# Side-chain swaps in a minibinder against RsfS

A tryptophan on a β-strand was the most distinctive residue of the site on ribosomal silencing factor RsfS, from Bacteria division WOR-3. Around it lay hydrophobic and acidic strand residues, a helical stretch with aromatic side chains, and loops bearing isoleucines.

Target sequence: MLDNNLVTNSEILAKKLAALIEEKKGGDVLVFDLRGLSPIADFFVIATALSDVHVKTIANHISERESPQHIEGLTAATWVLLDFIDVVVHIFSRDAREFYGLERLWGDAPRVEYG

The binder, a 78-residue miniprotein, faced this surface with four strands.

Starting sequence: PEELIRRFRELKEEIRREVEERGYIPEFEIDYETENYGLLFLIADSPDPEKNERYVYMVKLDIEEGYVAYEKGKFKIR

Predicted starting complex, target first:
């Protein structure tokens, strides 16, 4: 059996990030397993925030505990992307999440249980 | 590393040309590049109201791991 710790490290990170979002009351948190489906990332974590301040609160909470390679969108805070290389976190305002519909792209992808 | 950066930039240019040539309507874009990393994340919509199609283009450059990754997806919007 190959070393499952390397494969599960990105899964562990994705679950931790989802839990951190939940700790700050992020809504409708979903974790998509993209392994074998996308070359871009192992997991996407998608969540909703209620305001620009709420987005920033969630992003700061995450950043204090896990260092992203890159963060985009913090100024407007309607769609914030936190890139952890193998895991990408997307935090949307409610209106932006509905408008972009990003999660529909991976509607057939397995969902990860966390929590 | 220069070859990976060139490939990354060529993919971004090809995507922008496709969007322009097809008349797709850009809705969102992240375009970020450092010496070691790059990311294009672009969402654009079909101009044809009967199609209701949304395209998502993703390109990643990772110099340290030595690769460029590309994915194009689409879905119908309501």

All structures and effects on binding here were computed, so they are presumably reasonable guesses and were never measured. Each trial made one or more swaps in the best binder so far, called the reference.

## 1. Position 39

Aspartate was put in place of Leu39, a residue of the binder's second strand that only grazed target Leu81 and Asp83. The predicted effect was weaker binding. The new carboxylate lay close to target Asp83, and repulsion probably outweighed a salt bridge that binder Lys60 gained with the same residue. The starting design remained the reference.

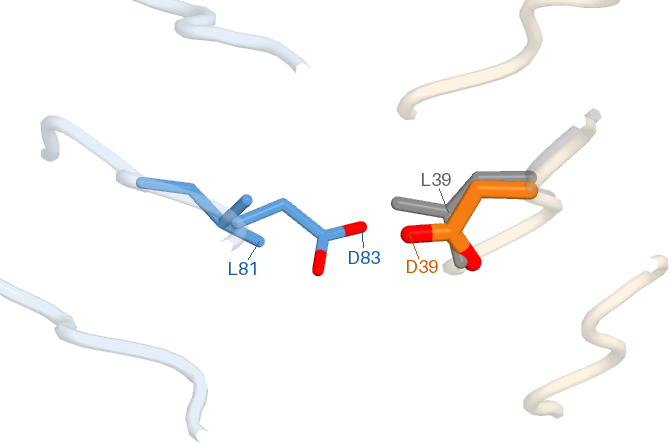
Aspartate (orange) in place of binder Leu39 (gray), with target Leu81 and Asp83 in blue. The close-ups each come from a single predicted structure, whose polar contacts are dashed; the text goes by what most predictions agree on, which may be fewer bonds.

## 2. Positions 56 and 76

Methionine went in place of Val56, which packed on target Leu102 and Leu105, and tryptophan in place of Lys76, whose backbone hydrogen-bonded to target Arg104. When the pair was modeled, the complex was destabilized. Trp76 kept the backbone bond, but Met56 traded target Leu102 for Trp106, and binder Phe75 lost its contact with target Arg104. Poorer packing along the target's helix may have been the cause, though neither swap was tried alone.

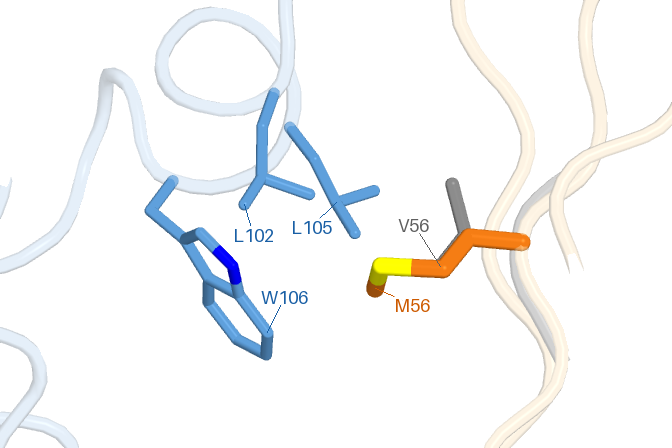
Methionine in place of binder Val56, with target Leu102, Leu105 and Trp106.

## 3. Positions 39, 60 and 76

This variant carried phenylalanine in place of Leu39, serine in place of Lys60 and threonine in place of Lys76. From the third strand, Lys60 had packed on target Ile40 and hydrogen-bonded to the backbone of target Ile40 and Ile85. Built from the reference, the variant was predicted to be by far the weaker binder. It could not be placed reliably on the target. Serine was probably too short to reach the backbone as lysine had, although the other swaps may have contributed.

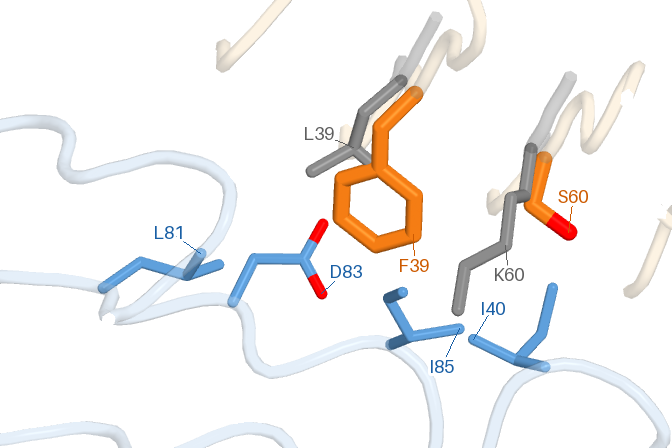
Serine and phenylalanine in place of binder Lys60 and Leu39, with target Ile40, Leu81, Asp83 and Ile85.

## 4. Position 78

Glutamine was put in place of Arg78, the binder's C-terminal residue, which brushed target Arg104. The variant was expected to bind more strongly, and it became the reference. Gln78 made equally little contact, so the contacts did not explain the gain. Removing a positive charge near a target arginine may have helped.

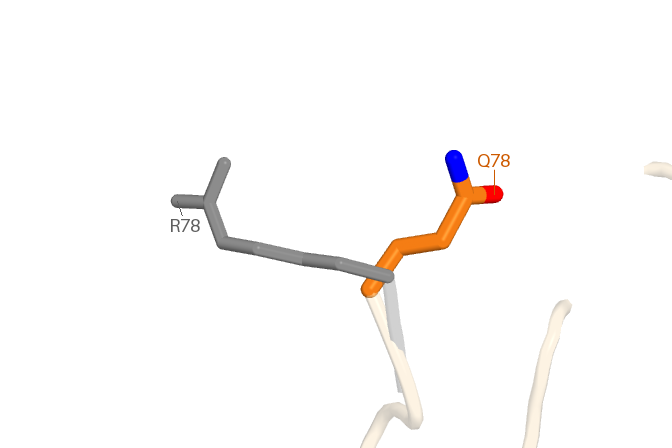
Glutamine in place of binder Arg78, with no target residue near enough to be drawn.

## 5. Position 62

Leucine went in place of Asp62, a third-strand residue in marginal contact with target Ile85. What this did to predicted binding was to reduce it greatly. No dependable arrangement of the complex emerged, and so faint an original contact could not account for the loss. The aspartate may have supported the binder's own structure.

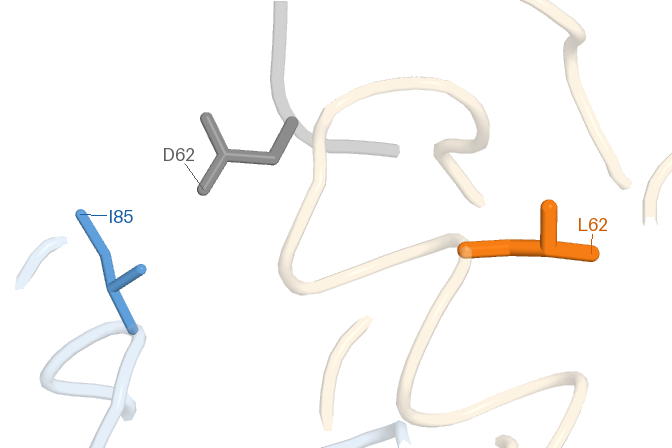
Leucine in place of binder Asp62, laid onto the earlier design's pose, with target Ile85.

## 6. Positions 28, 30 and 65

Isoleucine stood in place of Phe28, tyrosine in place of Ile30 and arginine in place of Glu65. On the first strand, Phe28 had packed on target Trp79 and Tyr100, and Ile30 on target Glu72 and Leu81. Glu65, in a loop, had no lasting partner. The variant was a keeper, predicted to bind better, and became the reference.

Ile28 preserved the old contacts. Tyr30 extended its packing to target Gly73 and Trp79 and hydrogen-bonded to that tryptophan's backbone, while Arg65 formed a salt bridge with target Asp86. A broad ring tipped with a hydroxyl plausibly suited this partly polar patch, but the credit belonged to the swaps as a group.

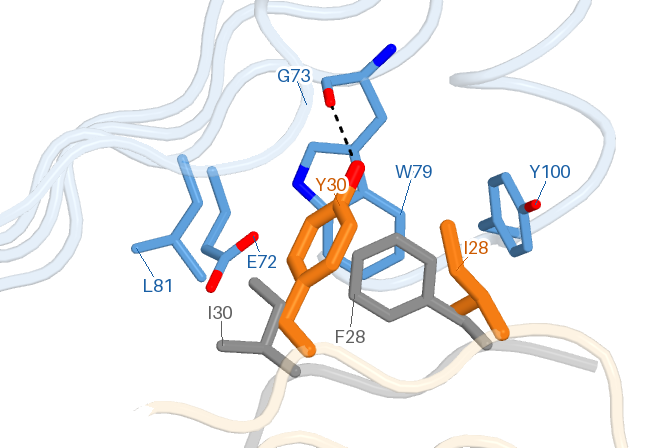
Tyrosine and isoleucine in place of binder Ile30 and Phe28, with target Glu72, Gly73, Trp79, Leu81 and Tyr100.

## 7. Positions 30 and 37

Glycine went in place of the new Tyr30, and glutamine in place of Tyr37, a second-strand residue that packed on target Gln69, Asp83 and Ile85 and hydrogen-bonded to the aspartate. The computed effect was that binding weakened. Gly30 scarcely reached target Glu72, Gln37 lost target Asp83, and binder Ile28 came away from target Trp79 and Tyr100. Removing both rings probably gave up too much packing and hydrogen bonding.

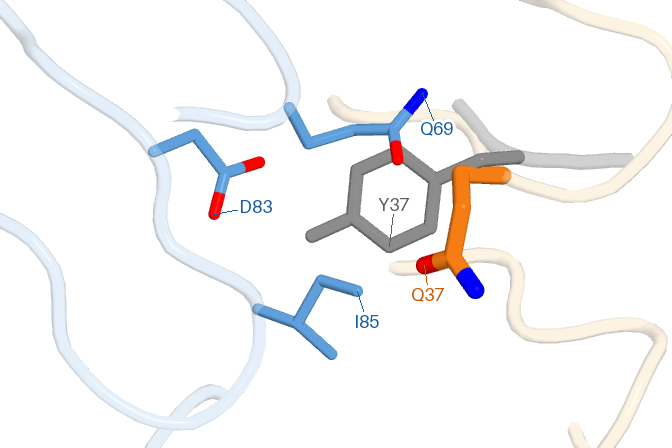
Glutamine in place of binder Tyr37, with target Gln69, Asp83 and Ile85.

## 8. Position 39

Phenylalanine was tried alone in place of Leu39, which lightly touched target Ile40, Leu81 and Asp83. When this swap was modeled, the complex became less stable. The ring packed on target Ile40, Leu81 and Val88, yet binder Tyr30 lost its contact with target Gly73 and its bond to the target's Trp79 backbone. The extra bulk seemed to win local contacts at the expense of the neighboring strand.

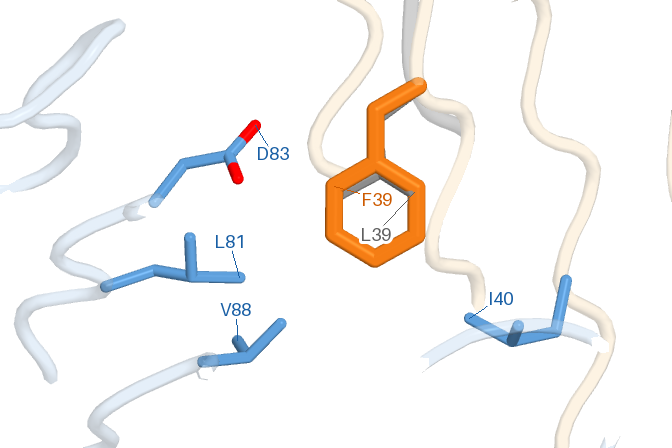
Phenylalanine in place of binder Leu39, with target Ile40, Leu81, Asp83 and Val88.

## 9. Positions 70 and 74

The fourth strand received asparagine in place of Tyr70, which skimmed target Pro39 and Ile40, and leucine in place of Lys74, which skimmed target Leu105. The resulting binder was computed to be neither stronger nor weaker than the reference, and was not carried forward. Both new side chains stayed at the fringe of the interface, which probably explained the tolerance.

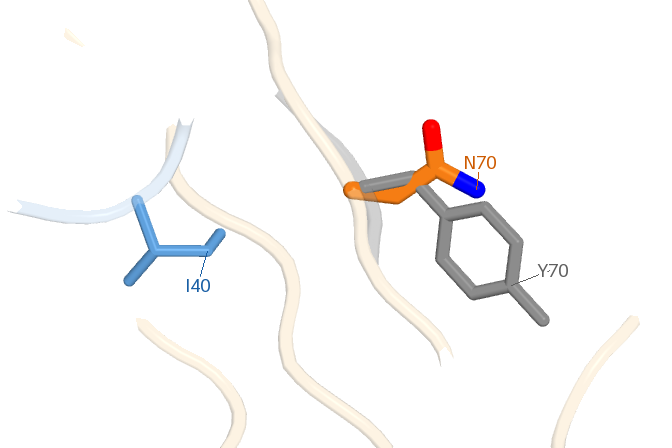
Asparagine in place of binder Tyr70, with target Ile40.

## 10. Positions 41 and 59

Valine was put in place of Phe41, and leucine in place of Val59. From the second strand, Phe41 had contacted target Phe44, Trp79, Leu81, His90 and Leu102, whereas Val59 hardly met target Ile40. The variant was expected to bind on par with the reference, which stayed unchanged. Val41 retained only target Trp79, and Leu59 remained peripheral. Binder Ile43 and Met58 picked up target Tyr100 and Phe44, respectively, perhaps compensating for the missing ring.

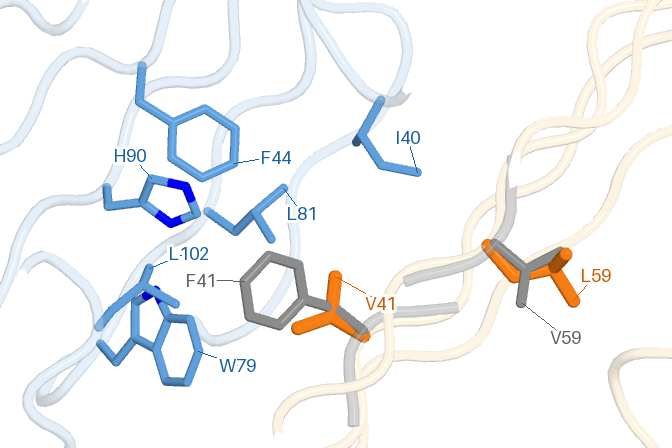
Valine and leucine in place of binder Phe41 and Val59, with target Ile40, Phe44, Trp79 and His90.

## 11. Position 60

Isoleucine went in place of Lys60, which bridged the target backbone at Ile40 and Ile85. This single swap sharply reduced predicted binding, leaving no trustworthy model of the complex. A hydrocarbon side chain cannot donate hydrogen bonds to backbone carbonyls, so the result suggested that the lysine's charged tip anchored the binder to these loops.

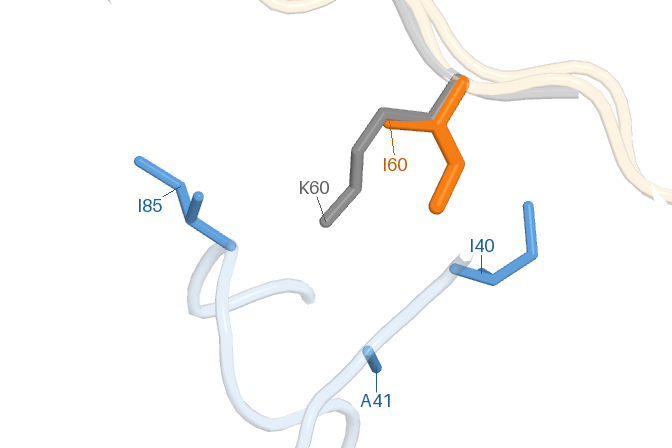
Isoleucine in place of binder Lys60, laid onto the earlier design's pose, with target Ile40, Ala41 and Ile85.

## 12. Positions 27 and 59

Tryptophan stood in place of Glu27, which rested on target Phe99, and tyrosine in place of Val59, on the margin of target Ile40. The variant was one to drop, with far worse predicted binding. Both new residues kept essentially the old contacts, so the interface offered no clear explanation. The large rings may have fitted poorly on the binder's own strands.

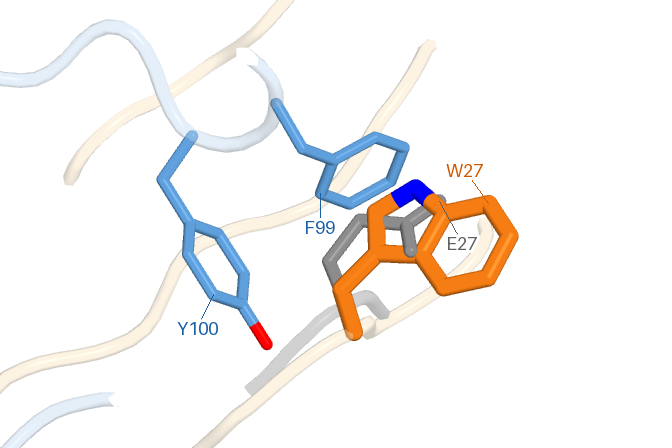
Tryptophan in place of binder Glu27, with target Phe99 and Tyr100.

## 13. Position 37

Tryptophan was put in place of Tyr37, the hydrogen-bond partner of target Asp83. The expected effect was a weakening of binding. Trp37 still lay against target Gln69 and Ile85 but no longer engaged the aspartate. The indole probably could not reproduce the geometry of the tyrosine hydroxyl, and no new partner for target Asp83 made up the loss.

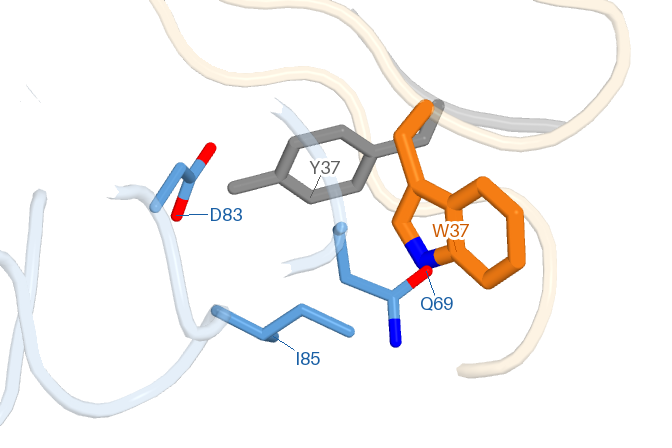
Tryptophan in place of binder Tyr37, with target Gln69, Asp83 and Ile85.

## 14. Positions 54, 58 and 76

Histidine went in place of Arg54, isoleucine in place of Met58 and arginine in place of Lys76. On the third strand, Arg54 had hydrogen-bonded to the backbone of target Phe99 and Tyr100, and Met58 had packed on target Ile40 and Trp106. Lys76 by now only grazed target Arg104. When the swaps were modeled, the complex was greatly destabilized.

Ile58 kept the same partners and Arg76 made a backbone bond to target Arg104, but His54 bonded only to target Phe99. Histidine's shorter reach was a plausible cause, although this trial did not isolate it.

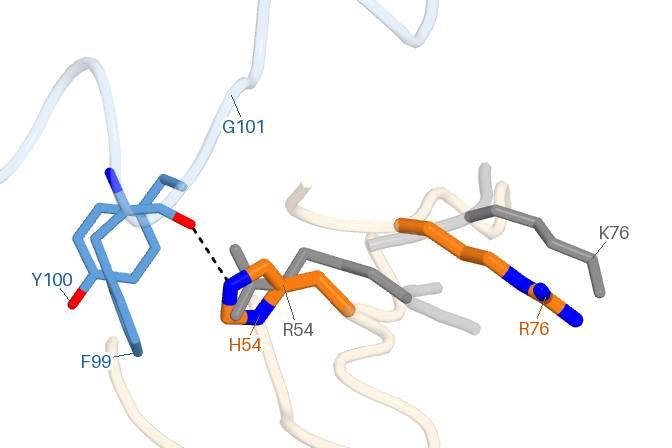
Histidine and arginine in place of binder Arg54 and Lys76, with target Phe99, Tyr100 and Gly101.

## 15. Positions 30 and 60

Leucine stood in place of Tyr30, which bonded to the target backbone at Trp79, and tyrosine in place of Lys60, which did so at Ile40 and Ile85. Compared with the reference, this variant was predicted to be much the weaker binder. Its position on the target was too uncertain for contacts to be read. Losing the lysine may have sufficed, as in trial 11, so the effect of Leu30 remained unknown.

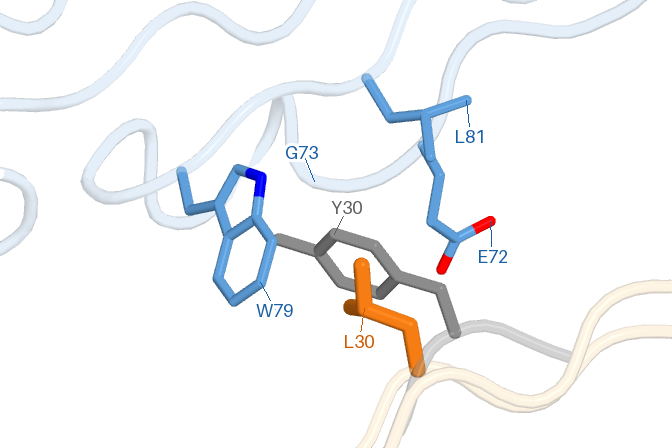
Leucine in place of binder Tyr30, with target Glu72, Gly73, Trp79 and Leu81.

## 16. Positions 27, 58 and 69

The swaps were isoleucine in place of Glu27, tryptophan in place of Met58 and leucine in place of Ala69. Glu27 had touched target Phe99, Met58 target Ile40 and Trp106, and Ala69 target Pro39. The variant was expected to show far weaker binding than the reference.

Ile27 shifted to target Tyr100, Trp58 exchanged target Trp106 for Phe44 and Val88, and Leu69 stayed on the proline. Binder Phe41 lost some packing, and binder Glu71 lost its hydrogen bond to target Ser38. Crowding by the larger side chains was a reasonable explanation.

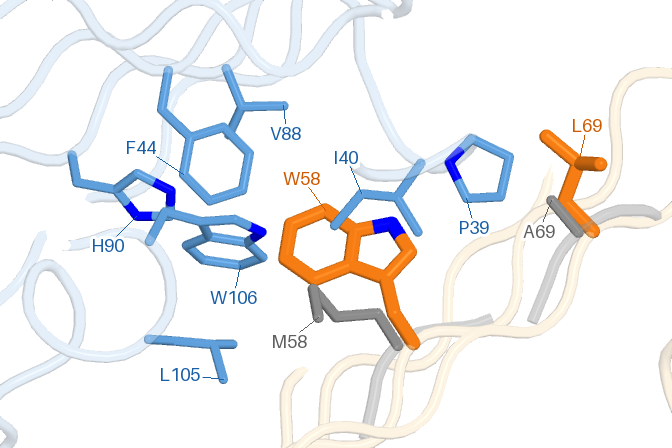
Tryptophan and leucine in place of binder Met58 and Ala69, with target Pro39, Ile40, Phe44, Val88 and Trp106.

## 17. Positions 41 and 60

Leucine went in place of Phe41, on the hydrophobic patch around target Trp79, and arginine in place of Lys60, between target Ile40 and Ile85. What the pair did to predicted binding was to improve it, and the variant became the reference.

Arg60 preserved the backbone hydrogen bonds, added packing on target Ile85 and formed a salt bridge with target Asp83, which binder Tyr37 released. Leu41 touched only target Trp79, while binder Ile43 and Met58 filled in as in trial 10. The broad guanidinium group probably served backbone and carboxylate at once, though its contribution was not separated from the leucine's.

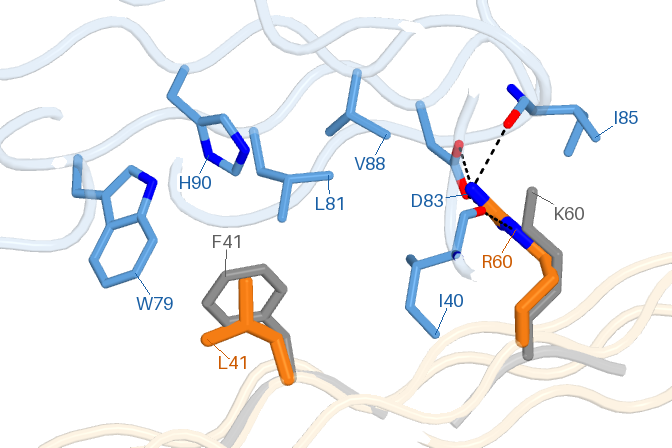
Arginine and leucine in place of binder Lys60 and Phe41, with target Ile40, Trp79, Asp83 and Ile85.

## 18. Positions 28, 65 and 69

Alanine stood in place of Ile28, aspartate in place of Arg65 and valine in place of Ala69. Ile28 had lain on target Trp79 and Tyr100, Arg65 had paired with target Asp86, and Ala69 had met target Pro39. The prediction was no gain and no loss, so the reference stood. Ala28 kept its partners, Asp65 lost the salt bridge, and Val69 added target Ile40. Either the bridge mattered little or the swaps offset one another.

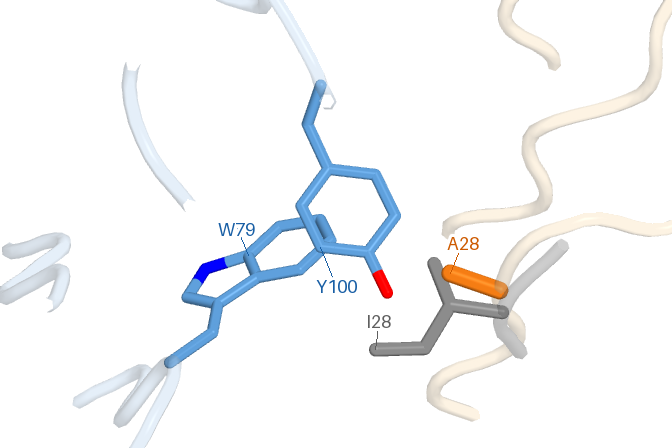
Alanine in place of binder Ile28, with target Trp79 and Tyr100.

## 19. Position 54

Phenylalanine was put in place of Arg54, the donor to the backbone of target Phe99 and Tyr100. The predicted effect was that binding became much weaker. The ring made no hydrogen bonds and scarcely met target Phe99, while binder Glu27, Met58 and Phe75 all lost some packing. Together with trial 14, this suggested that the carbonyls of the target's helix called for a long donor side chain.

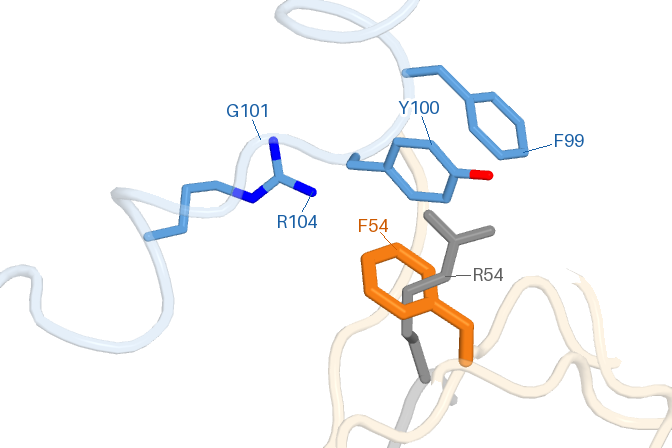
Phenylalanine in place of binder Arg54, with target Phe99, Tyr100, Gly101 and Arg104.

## The resulting design

The best design was that of trial 17, which carried Ile28, Tyr30, Leu41, Arg60, Arg65 and Gln78. It was predicted to bind far better than the start, and its interface was modeled with confidence.

Final sequence: PEELIRRFRELKEEIRREVEERGYIPEIEYDYETENYGLLLLIADSPDPEKNERYVYMVRLDIERGYVAYEKGKFKIQ

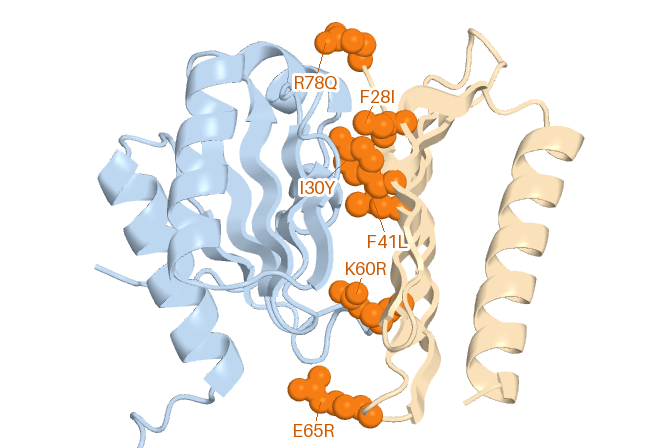
The final complex, with the target pale blue, the binder pale orange and side chains that differ from the start as orange spheres.

## What RsfS asked of a binder

The predictions most clearly favored long, positively charged side chains that reached the target backbone: arginine at binder position 54, and lysine or arginine at 60. Every other residue tried at these positions came with a large predicted loss.

Around target Trp79, the favored design had tyrosine at binder position 30, combining packing with another backbone bond, and hydrophobic residues at 28 and 41 that did not need to be aromatic. Near target Asp83, the predictions favored a donor or positive charge, such as binder Tyr37 or Arg60. Moderate hydrophobic side chains at binder Leu39, Val56 and Met58 completed the packing.

The predictions argued against an acid or a phenyl ring at binder position 39, tryptophan at 37 and leucine in place of Asp62. Larger or more hydrophobic residues at 27, 56 and 58, and tyrosine at 59, also warranted caution, although these were seen only in combination with other swaps.